Substitutions in a nanobody designed against YlxQ

The target is the putative ribosomal protein YlxQ from Clostridia: MNDVYNLLGLAYRAGKVAWGYQAVMAALKRRKVFLLLMAGDSSPRLKRKLLTTCREYAIEGIVYGDKVTMGAALGKPPCAVVGVTDANLARLIRQHVREVGA

Starting nanobody (VHH), numbered sequentially along the chain: QVQLQESGGGLVQPGGSLRLSCAASGFTFSTSLMSWVRQAPGEGREWVSDIFPDPNTKFYADSVKGRFTIARDNVKNTLYLLMDSLKSDDTAVYYCARWREEPLRNAIILSIHWGQGTQVTVSS

Predicted complex (target, then binder):
């Protein structure tokens, strides 16, 4: 079972995920994002920009998986970035990424 | 254990200056990306400045450019924030933050470790 993407899908259905760059930036400006999740097959330039954004907004970030699988977890097209807008779900997602990557 | 201890805060008049310090231990300071982040009363945390392991690679929020200088001493494992031309809007708790980029088998996690904070108050 892929617990990371199962949790992301749950968070999305609960209305706790900003999907795609524009929605993520809007949620960041409102200070609603607790975790930035980026696809691993994103360009190096996009990854650098998103990590800089994590620093600018003082939030944690994760590079994990790929665009196709991340989009599929949400029932969406391939997606390079999502923002998790619930602190508890963000913590759980980060914990599960550590567990599968260990 | 990662430890970050800020100091150097205090009460200062507008136009004044302060130097904040952050003593770091429990990690390799010289290879870590470090930040100052502040939180005004009743507000969210606001990023102030970054400094990379290369001390010449620095970035500032627009609100502090030209007034604040971030610096690091990789021998003493100390992060600094030199604050000049202070304004009342700079009143906040200032936190030292260490970023850790943690590579895993199929992921990279960017984590933040926070200090306890030091209070800066700018009032006439």
């Amino acid at each position: 079972m892929n617990d990371v993407y199962n949790l992301l899908g749950l968070a999305y259905r609960a209305g706790k995920v900003a999907w795609g760059y524009q929605a993520v930036m809007a949620a960041l400006k409102r200070r609603k994002v607790f975790l930035l999740l980026m696809a691993g097959d994103s360009s190096p330039r996009l990854k650098r920009k998103l990590l800089t954004t994590c620093r600018e907004y003082a939030i944690e970030g994760i590079v994990y998986g790929d665009k196709v699988t991340m989009g599929a977890a949400l029932g969406k097209p391939p997606c390079a970035v999502v923002g998790v807008t619930d602190a508890n779900l963000a913590r759980l997602i980060r914990q599960h990424v550590r567990e599968v990557g260990a | 254990q990662v430890q970050l201890q800020e100091s150097g805060g205090g009460l200062v008049q507008p136009g004044g200056s302060l130097r904040l310090s952050c003593a770091a231990s429990g990690f390799t300071f010289s290879t870590s990306l470090m930040s100052w982040v502040r939180q005004a009363p009743g507000e969210g945390r606001e990023w102030v400045s970054d400094i990379f392991p290369d001390p010449n690679t620095k970035f500032y929020a627009d609100s502090v450019k030209g007034r604040f200088t971030i610096a690091r001493d990789n021998v003493k494992n100390t992060l600094y924030l030199l604050m000049d031309s202070l304004k009342s809007d700079d009143t906040a708790v200032y936190y030292c933050a260490r970023w850790r980029e943690e590579p895993l088998r199929n992921a990279i996690i960017l984590s933040i470790h926070w200090g306890q904070g030091t209070q800066v108050t700018v009032s006439s």

Every structure here is a prediction, and every outcome comes from scoring its interface rather than from an experiment.

1. Ile112Asn, in the binder's CDR3, ranks far below the starting design. Ile112 rests against target Ala58, Ile59 and Glu60 and makes a backbone hydrogen bond to Glu60. With asparagine, no reliable complex is predicted, probably because a polar amide is a poor replacement for a hydrocarbon side chain on this partly nonpolar patch. The starting design remains the current lead.

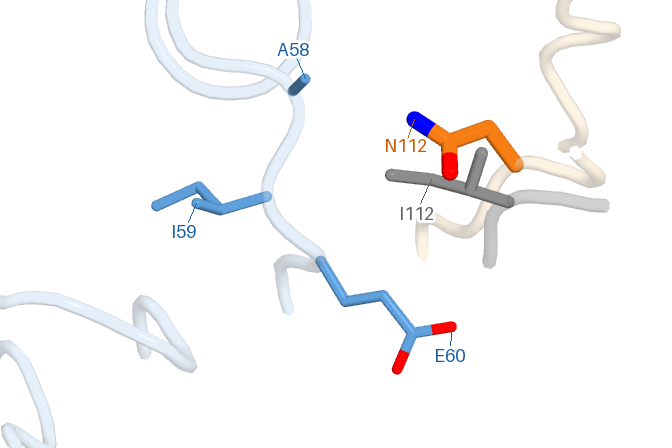
Ile112Asn beside target Ala58, Ile59 and Glu60, with the old side chain gray, the new one orange and the target's residues blue. Throughout, dashed lines are the polar contacts of just the one model drawn; the description keeps to bonds found in a majority of the models.

2. Glu102Asp, Ile109Met and Ile112Thr, all in CDR3, are together far inferior by the score. In the current lead, Glu102 forms a salt bridge with target Arg98, while Ile109 lies between strand residue Ile62 and helix residues Arg94, Val97 and Arg98 of the target. The variant cannot be placed with confidence. A shorter acid, a more flexible side chain at 109 or added polarity at 112 could each contribute.

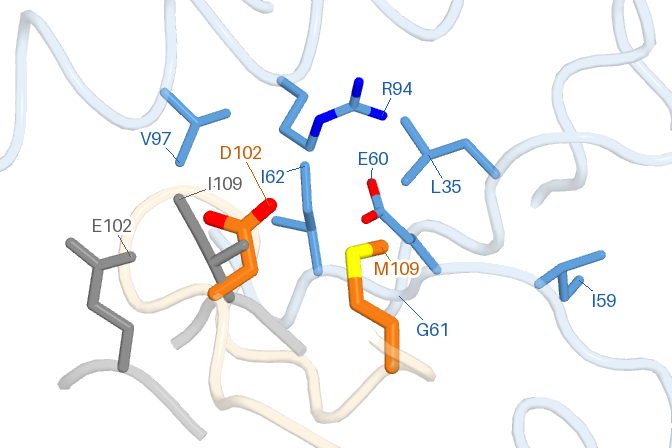
Ile109Met and Glu102Asp, overlaid on the earlier design's pose, near target Ile62, Arg94 and Val97.

3. The CDR3 substitutions Arg105Thr, Ile108Met and Leu110Glu score below the current lead. Before the change, these positions pair their backbones with target Gly101, Val63 and Gly61, respectively, and Leu110 also touches target Leu51 and Cys54. The variant's placement is uncertain. Burying a charge at 110 is a plausible cost, though this round does not isolate it.

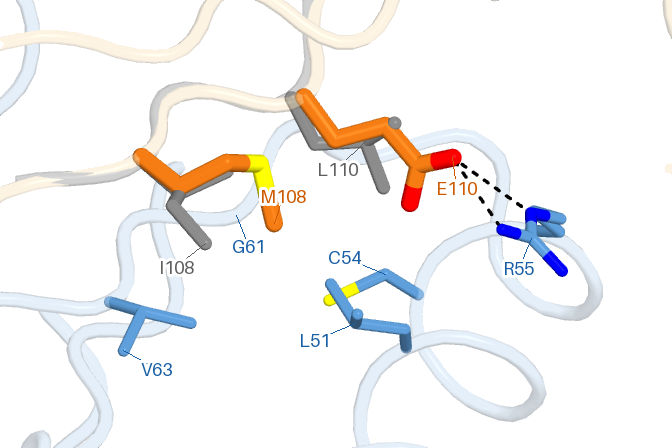
Leu110Glu and Ile108Met with target Leu51, Cys54, Arg55, Gly61 and Val63.

4. Leu110Ile is superior by the score and becomes the current lead. Isoleucine keeps the backbone hydrogen bond to target Gly61 and the contact with Leu51, while exchanging Cys54 for Leu50. Moving the branch closer to the backbone may fit this nonpolar face of the target helix better. The gain comes even though binder Ile109 loses contact with target Ile62 and Arg94.

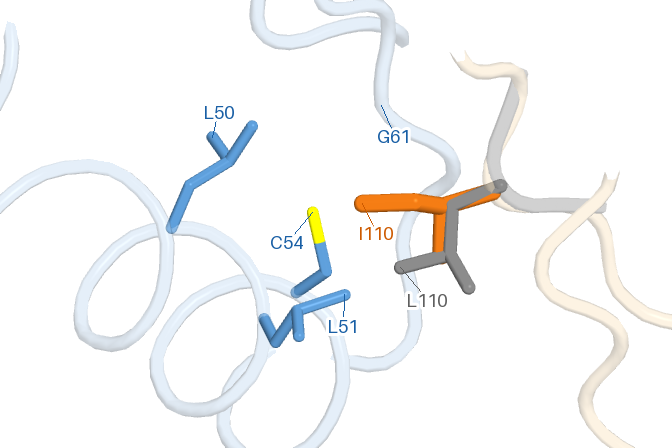
Leu110Ile among target Leu50, Leu51, Cys54 and Gly61.

5. With Ser111Ala in CDR3, the design ranks lower. Serine only grazes target Glu60, and alanine grazes Glu60 and Arg98, while binder Arg105 gains packing against target Gly101. A hydroxyl may suit these charged surroundings, but such faint contacts do not explain the drop.

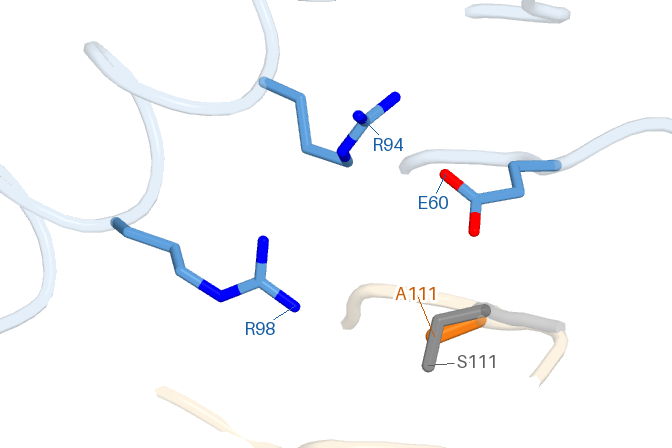
Ser111Ala with target Glu60, Arg94 and Arg98.

6. Leu33Asp in CDR1, combined with Ile108Leu and Ser111Gly, scores below the current lead. Asp33 keeps the contact with target Arg55 and adds a salt bridge, Leu108 holds target Val63 as before, and Gly111 still only brushes target Glu60. Binder Ile110, however, loses target Leu50. Glycine may loosen the loop, but whatever the cause, an extra salt bridge does not guarantee a higher rank.

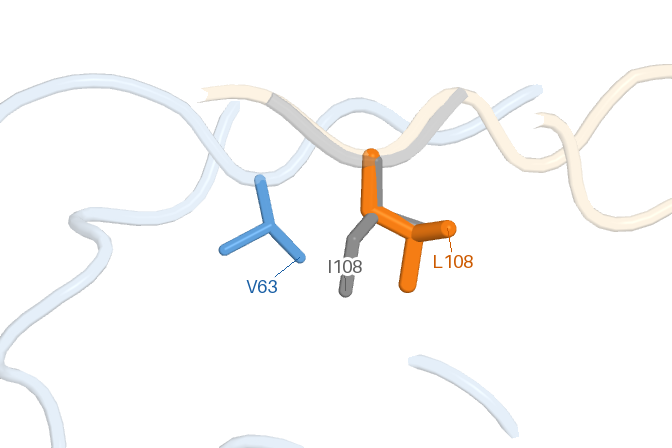
Ile108Leu beside target Val63.

7. Arg105Pro ranks about level with the current lead and is not kept. Proline has no backbone NH, and position 105 gives up its hydrogen bond with target Gly101 while coming to rest on Ala102. Binder Asn106 now bonds to Gly101, and Ile109 regains target Arg94, so the loop appears to compensate.

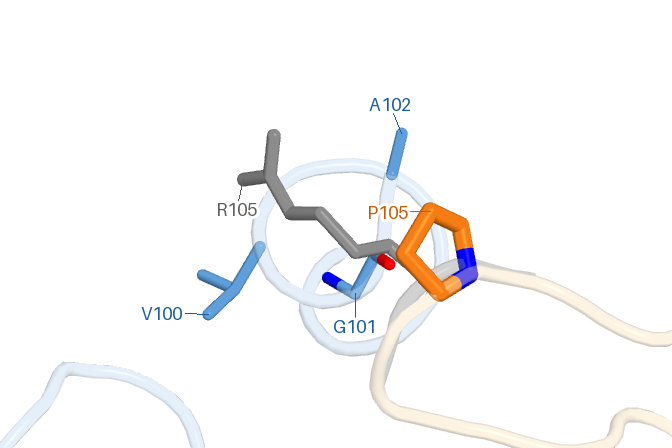
Arg105Pro near target Val100, Gly101 and Ala102.

8. Asn56Ser in CDR2, with Glu101Met and Ile110Leu in CDR3, leaves the score essentially unchanged, and the current lead stands. Binder position 56 has no lasting contact, and Met101 touches target Leu51 as glutamate does. Leu110 returns from target Leu50 to Cys54, Ile109 regains target Ile62 and Arg94, and binder Phe52 meets target Arg55. Since this reverses round 4, the other substitutions may offset a loss at 110.

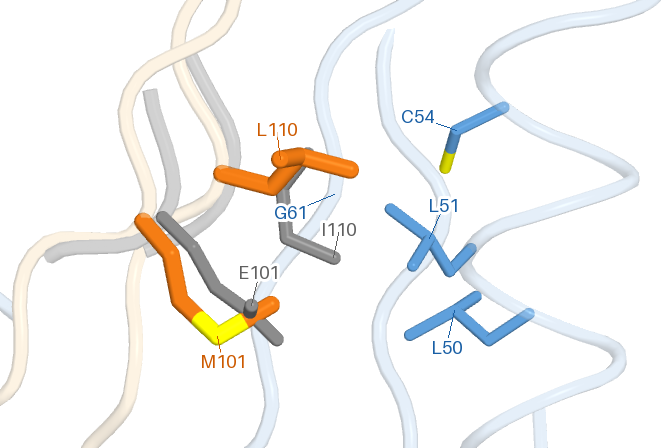
Ile110Leu and Glu101Met with target Leu50, Leu51, Cys54 and Gly61.

9. Leu104Gly, in CDR3, scores far below the current lead. Leucine lies against target Gly101 at the end of a helix, whereas the variant has no dependable predicted arrangement. Removing the side chain takes away nonpolar surface and frees the backbone, either of which could unsettle the loop.

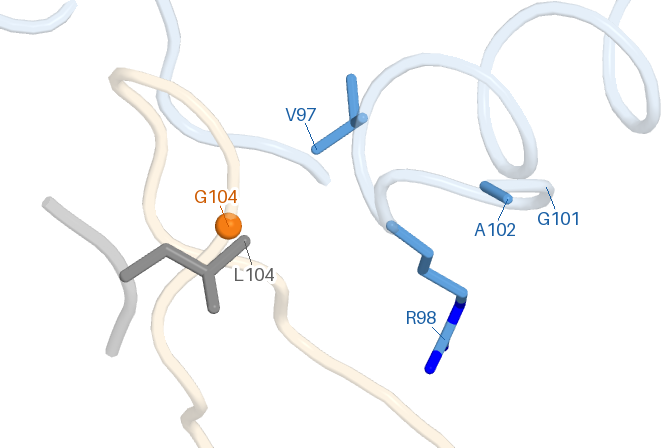
Leu104Gly near target Val97, Arg98, Gly101 and Ala102.

10. Ile112Thr on its own ranks far lower. Isoleucine covers target Ala58, Ile59 and Glu60, and with threonine the docking becomes uncertain. Threonine keeps the beta branch but is smaller and polar, so branching alone seems insufficient. Read alongside round 1, this suggests a need for hydrophobic bulk, and it could account for round 2.

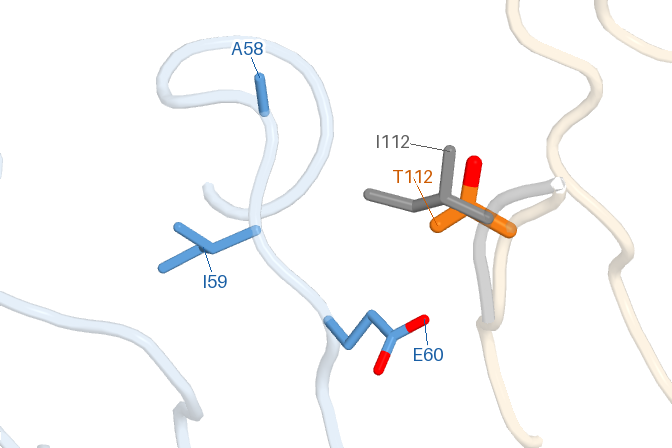
Ile112Thr, overlaid on the earlier design's pose, with target Ala58, Ile59 and Glu60.

11. Phe52Thr in CDR2, Ile108Asp and Ile109Gln give a design far inferior by the score. In the current lead, Phe52 skims target Arg55, Ile108 sits on target Val63, and Ile109 meets target Val97 and Arg98. No trustworthy complex emerges for the variant. Polar groups facing the two valines are a likely penalty, although the three effects cannot be separated.

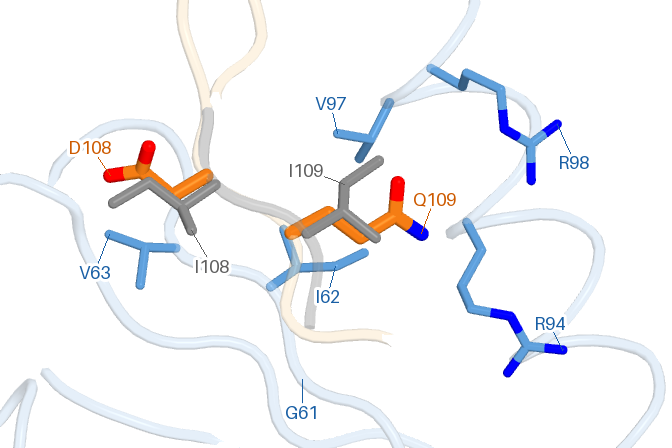
Ile109Gln and Ile108Asp near target Ile62, Val63, Val97 and Arg98.

12. Trp99Tyr, in CDR3, ranks lower than the current lead. Tryptophan spans Cys54, Arg55 and Ala58 on the target helix, while tyrosine reaches only Arg55. The smaller ring apparently cannot cover the surface that the indole does.

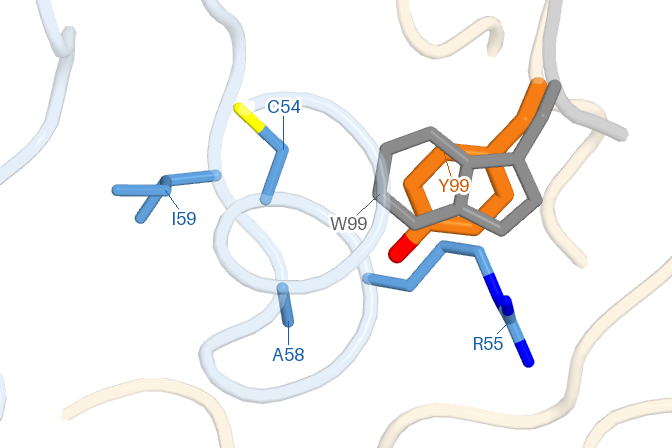
Trp99Tyr with target Cys54, Arg55, Ala58 and Ile59.

13. Glu101Leu, Ile108Phe and Ser111Thr together score above the current lead, and all three are carried forward. Leu101 keeps the contact with target Leu51, now with a nonpolar side chain. Phe108 retains the packing and backbone hydrogen bond with target Val63, and Thr111 settles against target Glu60, which serine scarcely reaches. Binder Phe52 also gains packing with target Arg55, and Ile109 with target Ile62 and Arg94. Closer packing overall may explain the gain, but no single substitution can claim it.

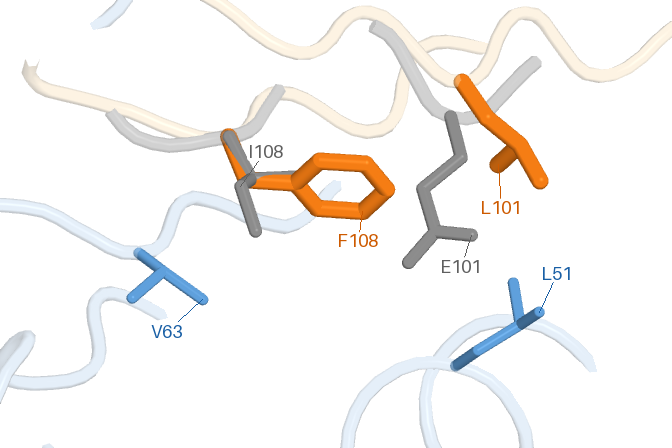
Ile108Phe and Glu101Leu with target Val63 and Leu51.

14. With Leu33Gly, Leu104Gln and Ile109Thr, the design falls far below the current lead in rank. Leu33 normally touches target Arg55, Leu104 meets target Arg98 and Gly101, and Ile109 sits among target Ile62, Arg94, Val97 and Arg98. The variant's position is unresolved. Each substitution reduces hydrophobic character at a contact, which is a plausible shared cause.

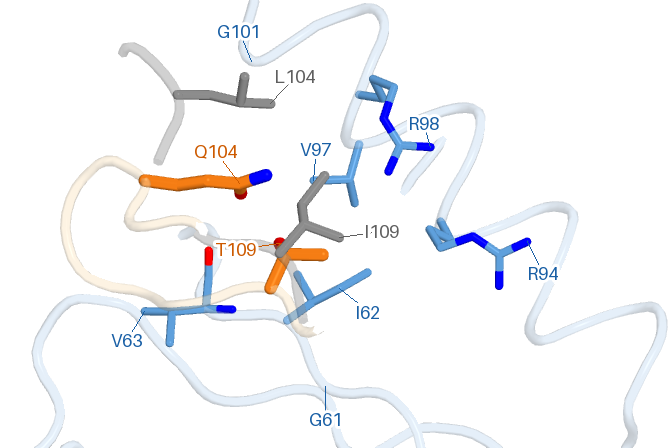
Ile109Thr and Leu104Gln, overlaid on the earlier design's pose, near target Ile62, Arg94, Val97, Arg98 and Gly101.

15. Phe108Ile, Ile110Val and Ile112Ala are jointly far inferior by the score. Ile108 preserves the interactions with target Val63, and Val110 keeps its bond to target Gly61 while trading Leu50 for Cys54. Ala112 loses target Ala58, Ile59 and the hydrogen bond to Glu60, and binder Ile109 loses target Arg94. The contacts point mainly to position 112, in line with rounds 1 and 10, though the other changes may contribute.

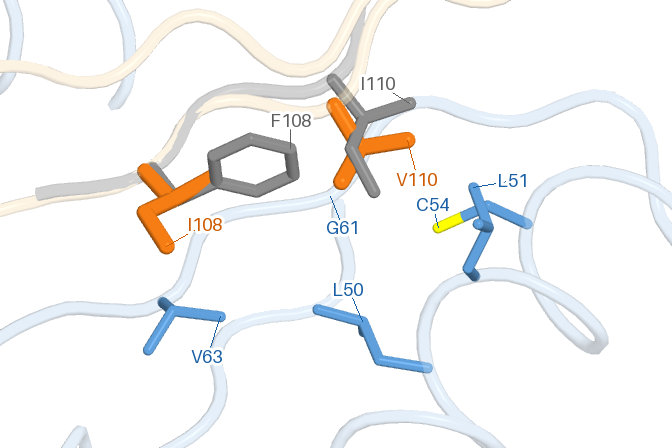
Ile110Val and Phe108Ile with target Leu50, Leu51, Cys54, Gly61 and Val63.

16. Thr31Asp in CDR1, together with Phe108Ile and Ile110Leu, ranks far lower. Position 31 makes no stable contact in either form, Ile108 still holds target Val63, and Leu110 again exchanges target Leu50 for Cys54. Binder Ala107 even gains target Tyr64. Two adopted substitutions are undone here, but the modest contact changes do not explain so large a fall.

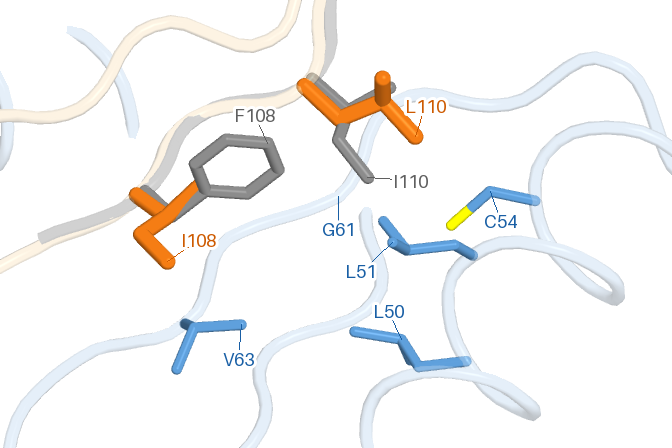
Ile110Leu and Phe108Ile beside target Leu50, Leu51, Cys54, Gly61 and Val63.

17. Asn56Ser alone scores about the same as the current lead and is not adopted. Neither side chain touches the target consistently, which probably explains the neutral result.

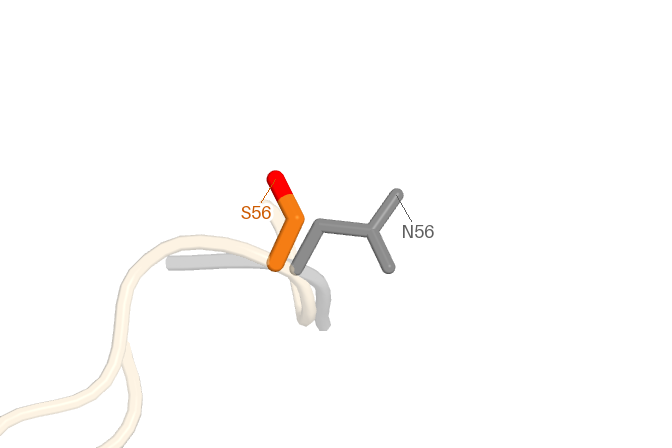
Asn56Ser, with no target residue near enough to be drawn.

The best design overall comes from round 13. It carries Glu101Leu, Ile108Phe, Leu110Ile and Ser111Thr, ranks far above the start, and has a confidently predicted interface.

Final sequence: QVQLQESGGGLVQPGGSLRLSCAASGFTFSTSLMSWVRQAPGEGREWVSDIFPDPNTKFYADSVKGRFTIARDNVKNTLYLLMDSLKSDDTAVYYCARWRLEPLRNAFIITIHWGQGTQVTVSS

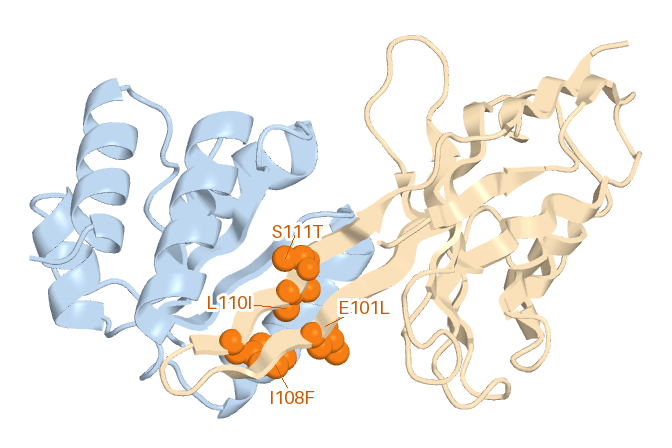
The whole final complex, with the target pale blue, the binder pale orange and the side chains that differ from the start as orange spheres.

Against YlxQ, the predictions favor a largely hydrophobic CDR3 that runs along the target strand from Glu60 to Val63, making backbone hydrogen bonds at binder positions 108, 110 and 112. Single substitutions support isoleucine at 110 and 112, leucine over glycine at 104, and the broad tryptophan ring at 99. Combined substitutions suggest, less directly, leucine at 101, phenylalanine at 108, isoleucine at 109 and threonine at 111. Around this core, binder Asp50 and Glu102 form salt bridges with target Arg55 and Arg98, respectively, though neither is tested alone.

The predictions disfavor small or polar residues at 112, a smaller ring at 99, and trimming 104 or 111. Combinations that put polar or charged side chains at 108 to 110 also rank lower. Serine at 56 and proline at 105 are tolerated, with no predicted advantage.